# Swapping side chains on a nanobody against Cas2

The starting design was a nanobody modelled with all three CDR loops and part of its framework against the bacterial CRISPR-associated endoribonuclease Cas2. Nothing was tested in the lab: the structures and all effects on binding are model predictions.

Target sequence: MKTKKSKNSIIICYDISNTKVRTKFSKFLEKYGVRLQMSVFELEHSTRLLNVIEEQIKQYFEPLFEDCDSIFIFYTNLNKAVRYGASKHLDNGLIFLDFTEGG

Starting nanobody: QVQLQESGGGLVQAGGSLRLSCAASGNISDFYAIGWYRQAPGKEREFVAAIISEGRTNYADSVKGRFTISRDNAKNTVYLQMNSLKPEDTAVYYCASDAGDYWGQGTQVTVSS

Structure prediction before any mutation:
Amino acid sequence: MKTKKSKNSIIICYDISNTKVRTKFSKFLEKYGVRLQMSVFELEHSTRLLNVIEEQIKQYFEPLFEDCDSIFIFYTNLNKAVRYGASKHLDNGLIFLDFTEGG
Amino acid sequence: QVQLQESGGGLVQAGGSLRLSCAASGNISDFYAIGWYRQAPGKEREFVAAIISEGRTNYADSVKGRFTISRDNAKNTVYLQMNSLKPEDTAVYYCASDAGDYWGQGTQVTVSS
């Protein structure tokens, strides 16, 4: 295996019940990161980016949440991720988001 | 295409009241939420209040108990009743839909001490 670059990442997971709010949040995250699953995004670990994300959540998304809605932000190193199924193809480099190479 | 237009801003003494209106050109019932935001000079825009399609409301902590958001579907308008105004409430107030999809142009509120 080639030497993997240590990759400090932000993982954002969300469960937002209203479709308009969820779609807008998803589109917002697409500007800054890569979708790993339906409601899971990976972003570069950047203090500036995190400040932008958190301010947008606080001002524009969280006030519109239903009681069961949530966002989690995790700080992690994806080199330690254990992957099954289609997620094994996200590690291959050239087309990070494209499951057609993995599918 | 939706346009939002704020009105009702002005100069008021501390302790006074104002009512802001946000009139929509499109059908207001098509939005999940309509909210009010404000921006004071030199500060970031901040959330004030929102009314959600089922009538549920949410408020910033700094305005709870003083401000009331309401909606009149027949007039296609959302209102912000602002009572017990403080100089710290001085800002341009904006209405916006669905987490900022559409924004009004803003109305100035100035609260004199």

Residues are numbered sequentially along each chain, without an antibody numbering scheme.

The target offered helical residues, including Lys20, Val21, Lys24, Tyr60 and Leu64, and a loop carrying Phe65, Glu66 and Asp67. The nanobody's CDR3 faced the two lysines, CDR2 lay along Pro63 to Glu66, and CDR1 reached from Asn18 to Glu66. Framework residues Tyr37, Phe47 and Trp103 rested against the target's Gln59, Tyr60 and Pro63.

Each round altered the parent sequence, meaning the best design up to that point, and was ranked against it.

## Round 1: Y32F

Y32F in CDR1 ranked far lower than the parent sequence. Tyr32 had lain against the target's Asn18 and Val21 while hydrogen bonding to Glu66 and the Leu64 backbone. With phenylalanine, the model could not place the nanobody reliably. Only the hydroxyl was removed, which suggests that its hydrogen bonding mattered.

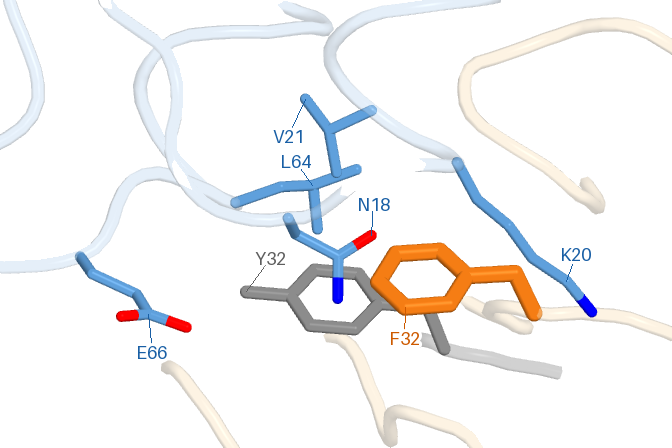
Y32F near the target's Asn18, Val21, Leu64 and Glu66, with the old side chain gray, the new one orange and target residues blue. Throughout, dashed lines are the polar contacts of just the one model drawn; the discussion ignores those that don't recur across predictions.

## Round 2: D30N

The CDR1 swap D30N ranked about level, and the parent sequence stayed. Aspartate and asparagine both hydrogen bonded to the target's Lys20 through their own backbone, which probably explains why the charge was dispensable.

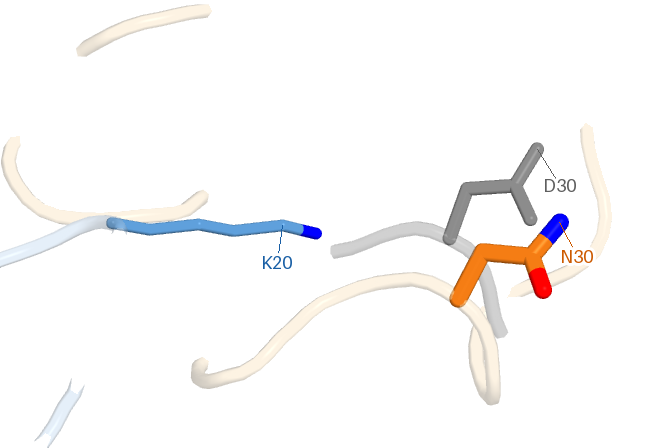
D30N beside the target's Lys20.

## Round 3: D98S, G100L and D101N

Together, D98S, G100L and D101N in CDR3 ranked much lower. Asp98 and Asp101 had formed salt bridges with the target's Lys20 and Lys24 respectively, while Gly100 only grazed Lys24. No dependable pose emerged. Neutralizing both acids opposite two lysines is a plausible cause, although the leucine may have contributed.

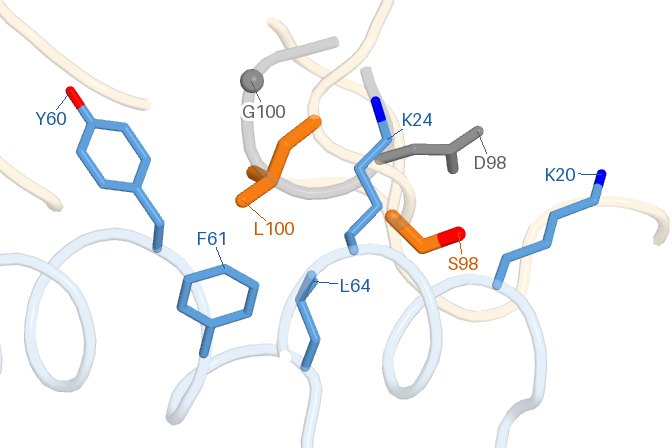
G100L and D98S with the target's Lys20, Lys24, Tyr60 and Leu64.

## Round 4: I52T, E54D and R56Y

The CDR2 set I52T, E54D and R56Y fell far down the ranking. Ile52 had covered the target's Leu64, Glu54 had sat near the like-charged Glu66, and Arg56 had bonded to Glu66 and the Phe65 backbone. The variant's placement was uncertain. It kept an acid near Glu66 while losing the positive partner, which may have left repulsion unbalanced.

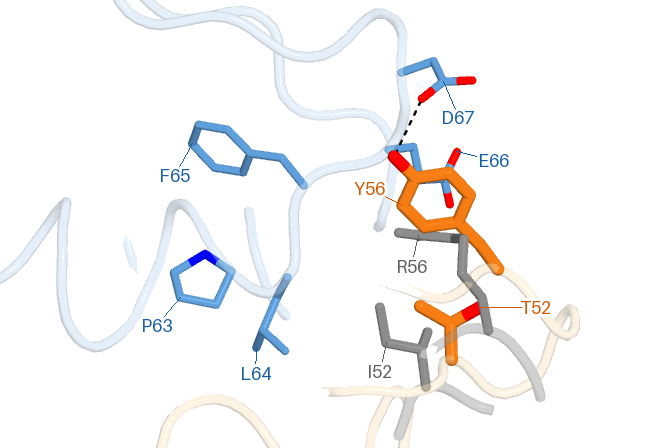
R56Y and I52T along the target's Pro63 to Asp67.

## Round 5: D30L, I52E and N58D

Combining D30L in CDR1 with I52E and N58D in CDR2 gave a far lower rank. The old residues had contacted the target's Lys20, Leu64 and Pro63 backbone, respectively, and the new ones yielded no trustworthy complex. Two extra acids near an acidic loop were probably unfavorable, but no swap was isolated.

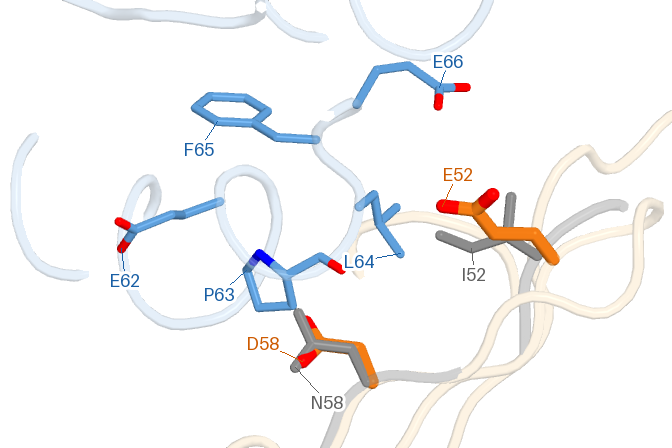
N58D and I52E, overlaid on the parent's pose, by the target's Glu62 to Glu66.

## Round 6: R56I

R56I in CDR2 ranked far lower. Isoleucine could supply neither the salt bridge to the target's Glu66 nor the side-chain hydrogen bond to the Phe65 backbone, and the model settled on no clear pose. This single swap suggests that the loop needed a positive partner.

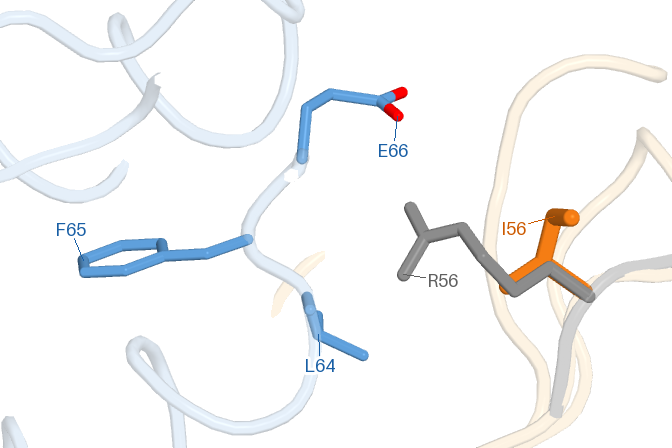
R56I, overlaid on the parent's pose, near the target's Leu64, Phe65 and Glu66.

## Round 7: D30G, A50W and D101T

A much lower rank followed D30G, A50W and D101T, one in each CDR. Asp30 had made its backbone bond to the target's Lys20, Ala50 had just brushed Leu64, and Asp101 had paired with Lys24. The variant could not be positioned with confidence. Crowding by tryptophan, a looser CDR1 or the missing salt bridge could each have been responsible.

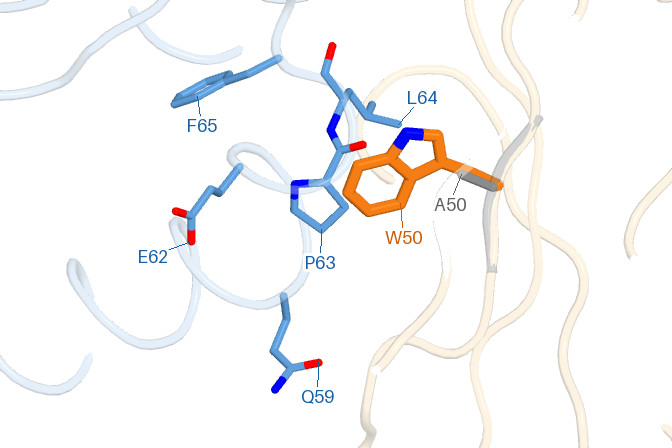
A50W, overlaid on the parent's pose, near the target's Gln59, Pro63 and Leu64.

## Round 8: I52N, A99S and D101E

I52N in CDR2, with A99S and D101E in CDR3, ranked far lower and gave no reliable pose. Ile52 had rested on the target's Leu64, and Ala99 on Lys24 and Phe61. Both became more polar, while the acid paired with Lys24 grew longer. Lost nonpolar contact and altered salt-bridge geometry are both possible explanations.

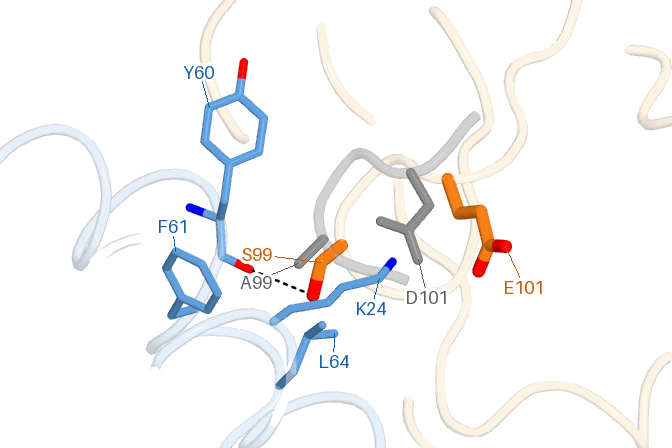
A99S and D101E with the target's Lys24, Tyr60, Phe61 and Leu64.

## Round 9: Y32K

With Y32K in CDR1, the design ranked far lower. Lysine could in principle pair with the target's Glu66, but no convincing complex appeared. Taken with round 1, this suggests that the position needed both the ring against Asn18 and Val21 and the hydroxyl.

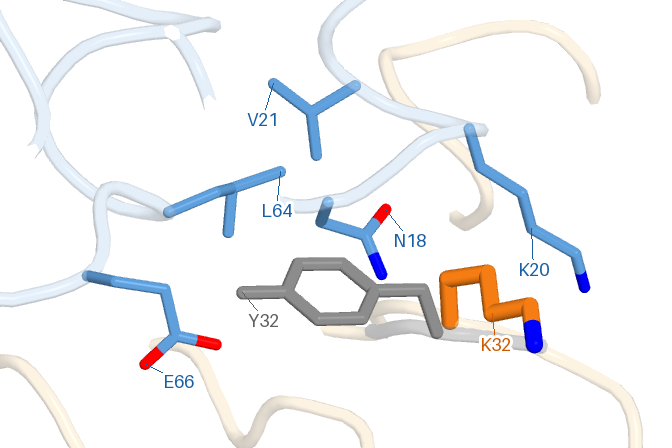
Y32K, overlaid on the parent's pose, among the target's Asn18, Val21, Leu64 and Glu66.

## Round 10: N58L, D98Y and A99E

N58L in CDR2, plus D98Y and A99E in CDR3, ranked much lower. Asn58 had hydrogen bonded to the target's Pro63 backbone, Asp98 had paired with Lys20, and Ala99 had nestled against Lys24 and Phe61. The resulting pose was too uncertain to read. Losing two polar contacts, or forcing a charge into a close-packed spot, may have been the cause.

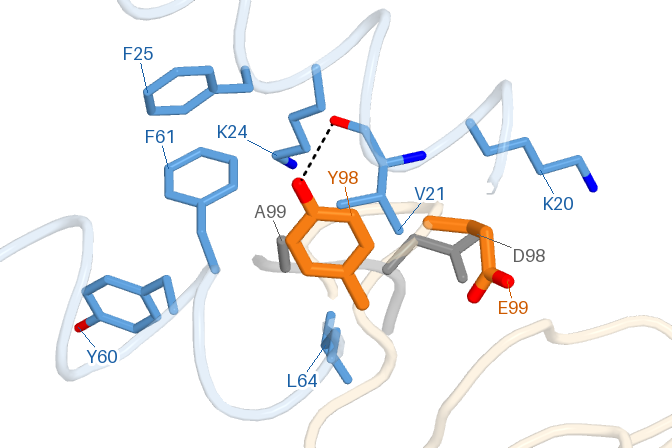
D98Y and A99E with the target's Lys20, Val21, Lys24 and Phe61.

## Round 11: I52K, R56K and G100Y

I52K and R56K in CDR2, with G100Y in CDR3, ranked higher and became the parent sequence. Lys52 gave up isoleucine's contact with the target's Leu64 and took over Arg56's bonds to Glu66 and the Phe65 backbone. Lys56 paired with Asp67, so both loop acids had partners. Where glycine had offered almost nothing, Tyr100 lay against Tyr60 and Leu64 and hydrogen bonded to the Tyr60 backbone.

Elsewhere, the binder's Asp101 and Ala99 gained contacts with the target's Lys20, and Tyr37 bonded to the Gln59 backbone. The binder's Asp30, Ala33 and Ala99 lost touch with Lys20, Leu64 and Phe61, respectively. Better charge pairing and fuller packing may both have helped, and the credit cannot be divided.

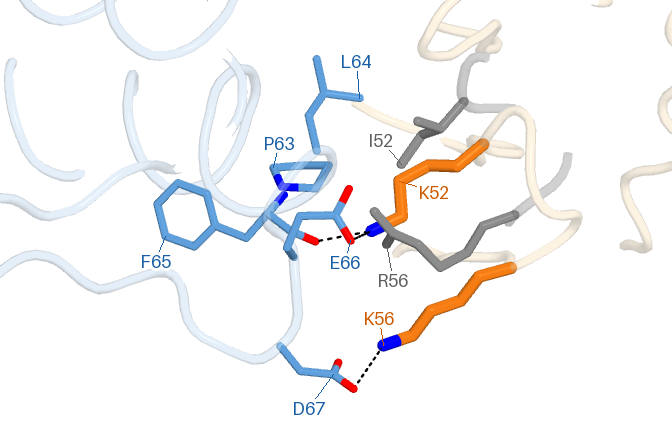
I52K and R56K beside the target's Phe65, Glu66 and Asp67.

## Round 12: Y32L, K52M and Y100L

Y32L, K52M and Y100L, spread over the three CDRs, ranked far lower, with no dependable pose. The old side chains had bonded to the target's Glu66 and to the backbones of Tyr60, Leu64 and Phe65. Their nonpolar replacements could not, suggesting that hydrophobic bulk alone was insufficient.

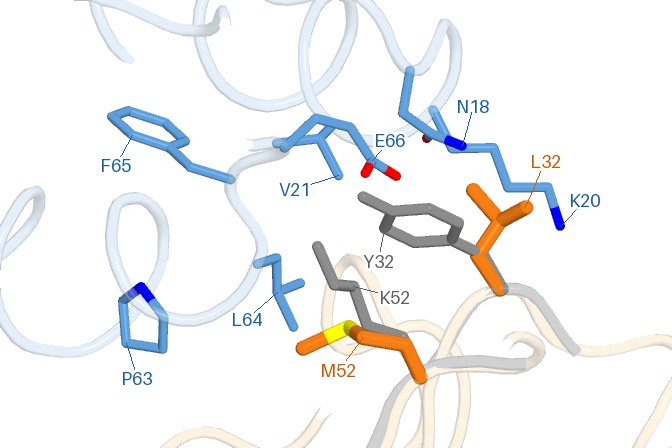
Y32L and K52M, overlaid on the parent's pose, near the target's Val21, Leu64 and Glu66.

## Round 13: A99V

A99V in CDR3 ranked higher and was carried forward. Alanine had touched the target's Lys20 and Lys24. Valine kept both, reached Val21 and Leu64, and made a backbone hydrogen bond to Lys24. Its two extra methyl groups probably filled a small hydrophobic space lined partly by the lysines' carbon chains.

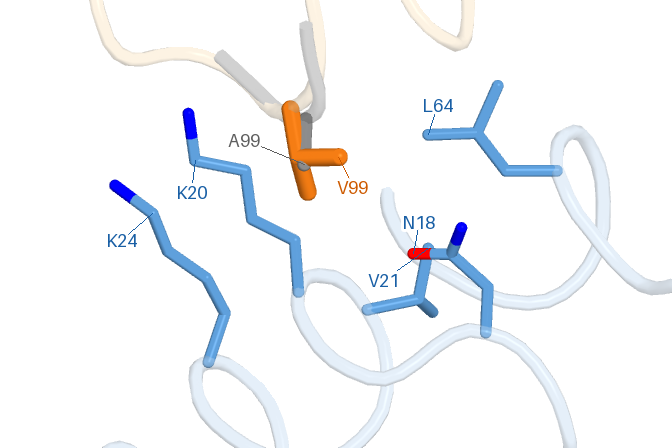
A99V among the target's Lys20, Val21, Lys24 and Leu64.

## Round 14: V99G, Y100F and D101N

The CDR3 trio V99G, Y100F and D101N ranked much lower and could not be placed reliably. It removed the valine's packing, the hydroxyl of a tyrosine bonded to the target's Tyr60 backbone, and the charge facing Lys20 and Lys24. Any of these losses could have mattered.

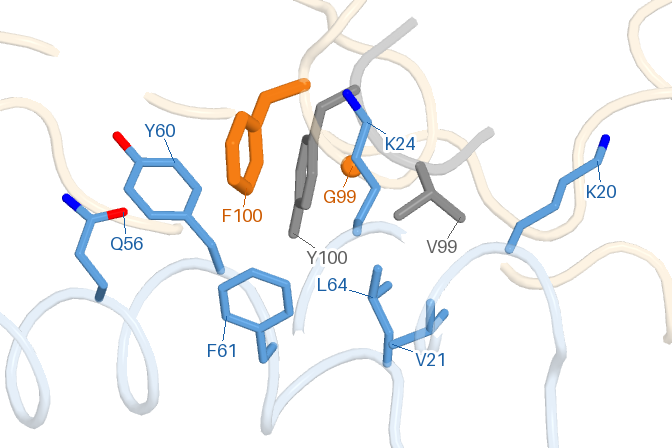
Y100F and V99G with the target's Val21, Lys24, Tyr60 and Leu64.

## Round 15: D101E

D101E in CDR3 ranked lower. Aspartate had bridged the target's Lys20 and Lys24, whereas glutamate only skimmed Lys24. The charge was unchanged, so the extra methylene probably carried the carboxylate out of position.

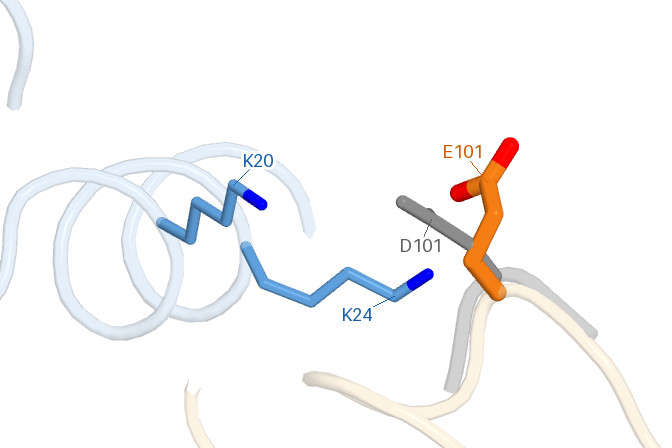
D101E by the target's Lys20 and Lys24.

## Round 16: S53N

S53N in CDR2 left the rank roughly unchanged and was not kept. Neither residue touched the target consistently, which fits a tolerant position. The binder's Tyr32 stopped packing against the target's Glu66, at no evident cost.

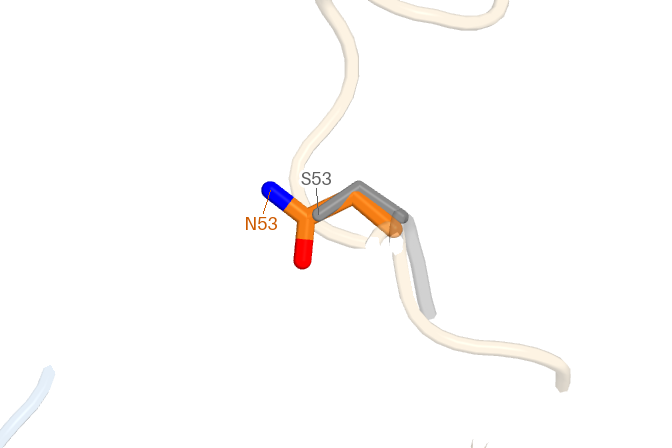
S53N, with no target residue near enough to draw.

## Round 17: I34M, E54D and N58S

I34M in CDR1, with E54D and N58S in CDR2, ranked higher, giving a new parent sequence. Position 34 had no lasting target contact before or after, and Asp54 remained near the target's like-charged Glu66. Ser58 kept the hydrogen bond to the Pro63 backbone and also packed against that proline.

The binder's Ala33 and Lys52 gained contact with the target's Leu64, while Tyr32 stopped packing against Glu66. The smaller serine may have let CDR2 settle closer, but the contacts do not establish which swap helped.

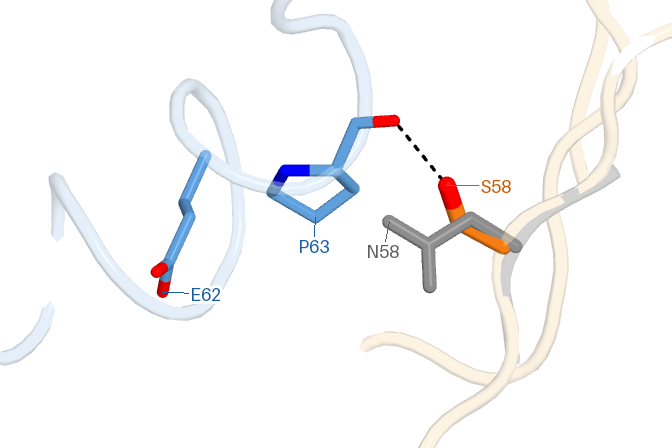
N58S beside the target's Glu62 and Pro63.

## Round 18: D101F

The CDR3 swap D101F ranked lower. Phenylalanine leaned on the target's Lys20 but forfeited the salt bridges to Lys20 and Lys24, and the binder's Ala33 lost contact with Leu64. Nonpolar packing apparently could not replace a well-placed charge.

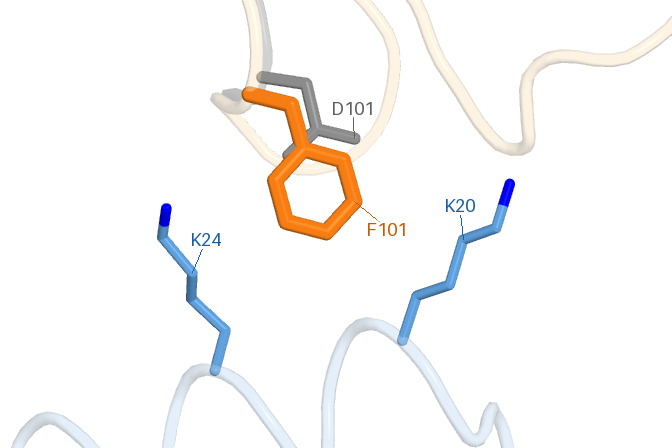
D101F by the target's Lys20 and Lys24.

## The resulting design

The best design came from round 17 and carried I34M, I52K, E54D, R56K, N58S, A99V and G100Y. It ranked far higher than the start, with a moderately confident predicted interface.

Final nanobody: QVQLQESGGGLVQAGGSLRLSCAASGNISDFYAMGWYRQAPGKEREFVAAIKSDGKTSYADSVKGRFTISRDNAKNTVYLQMNSLKPEDTAVYYCASDVYDYWGQGTQVTVSS

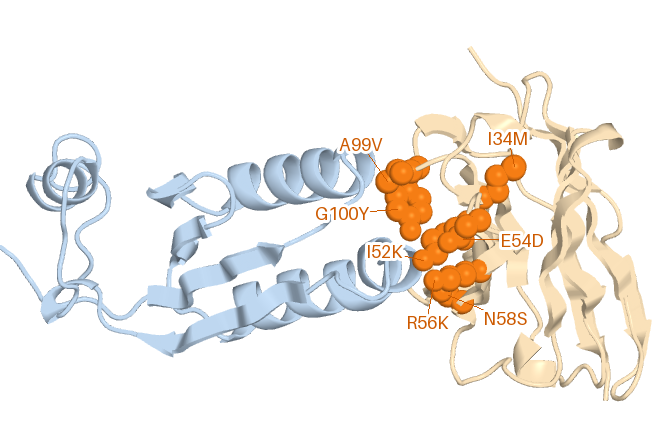
The final complex, with the target pale blue, the binder pale orange and side chains that differ from the start as orange spheres.

## What this target wants from a binder

The predictions favored opposite charges on two sides of a hydrophobic center. The target's Lys20 and Lys24 were met by the binder's Asp98 and Asp101, and at 101 aspartate beat both glutamate and phenylalanine. The target's Glu66 and Asp67 were met by Lys52 and Lys56, which arrived together with Tyr100.

In the center, the model preferred valine to alanine at binder position 99, against the target's Val21 and Leu64. Binder position 32 called for tyrosine, apparently for both ring and hydroxyl. The binder's Tyr100 and Ser58 likewise combined packing with hydrogen bonds to the target's backbone, though neither was isolated. Framework residues Tyr37, Arg45, Phe47 and Trp103 contacted the target's Gln59, Tyr60 and Pro63 and were never varied. Binder positions 30 and 53 tolerated asparagine.

The predictions argued against replacing Tyr32, lengthening or neutralizing Asp101, and leaving the target's acidic loop without a positive partner. Less directly, they discouraged extra acids in CDR2 and trading hydrogen-bonding side chains for purely nonpolar ones.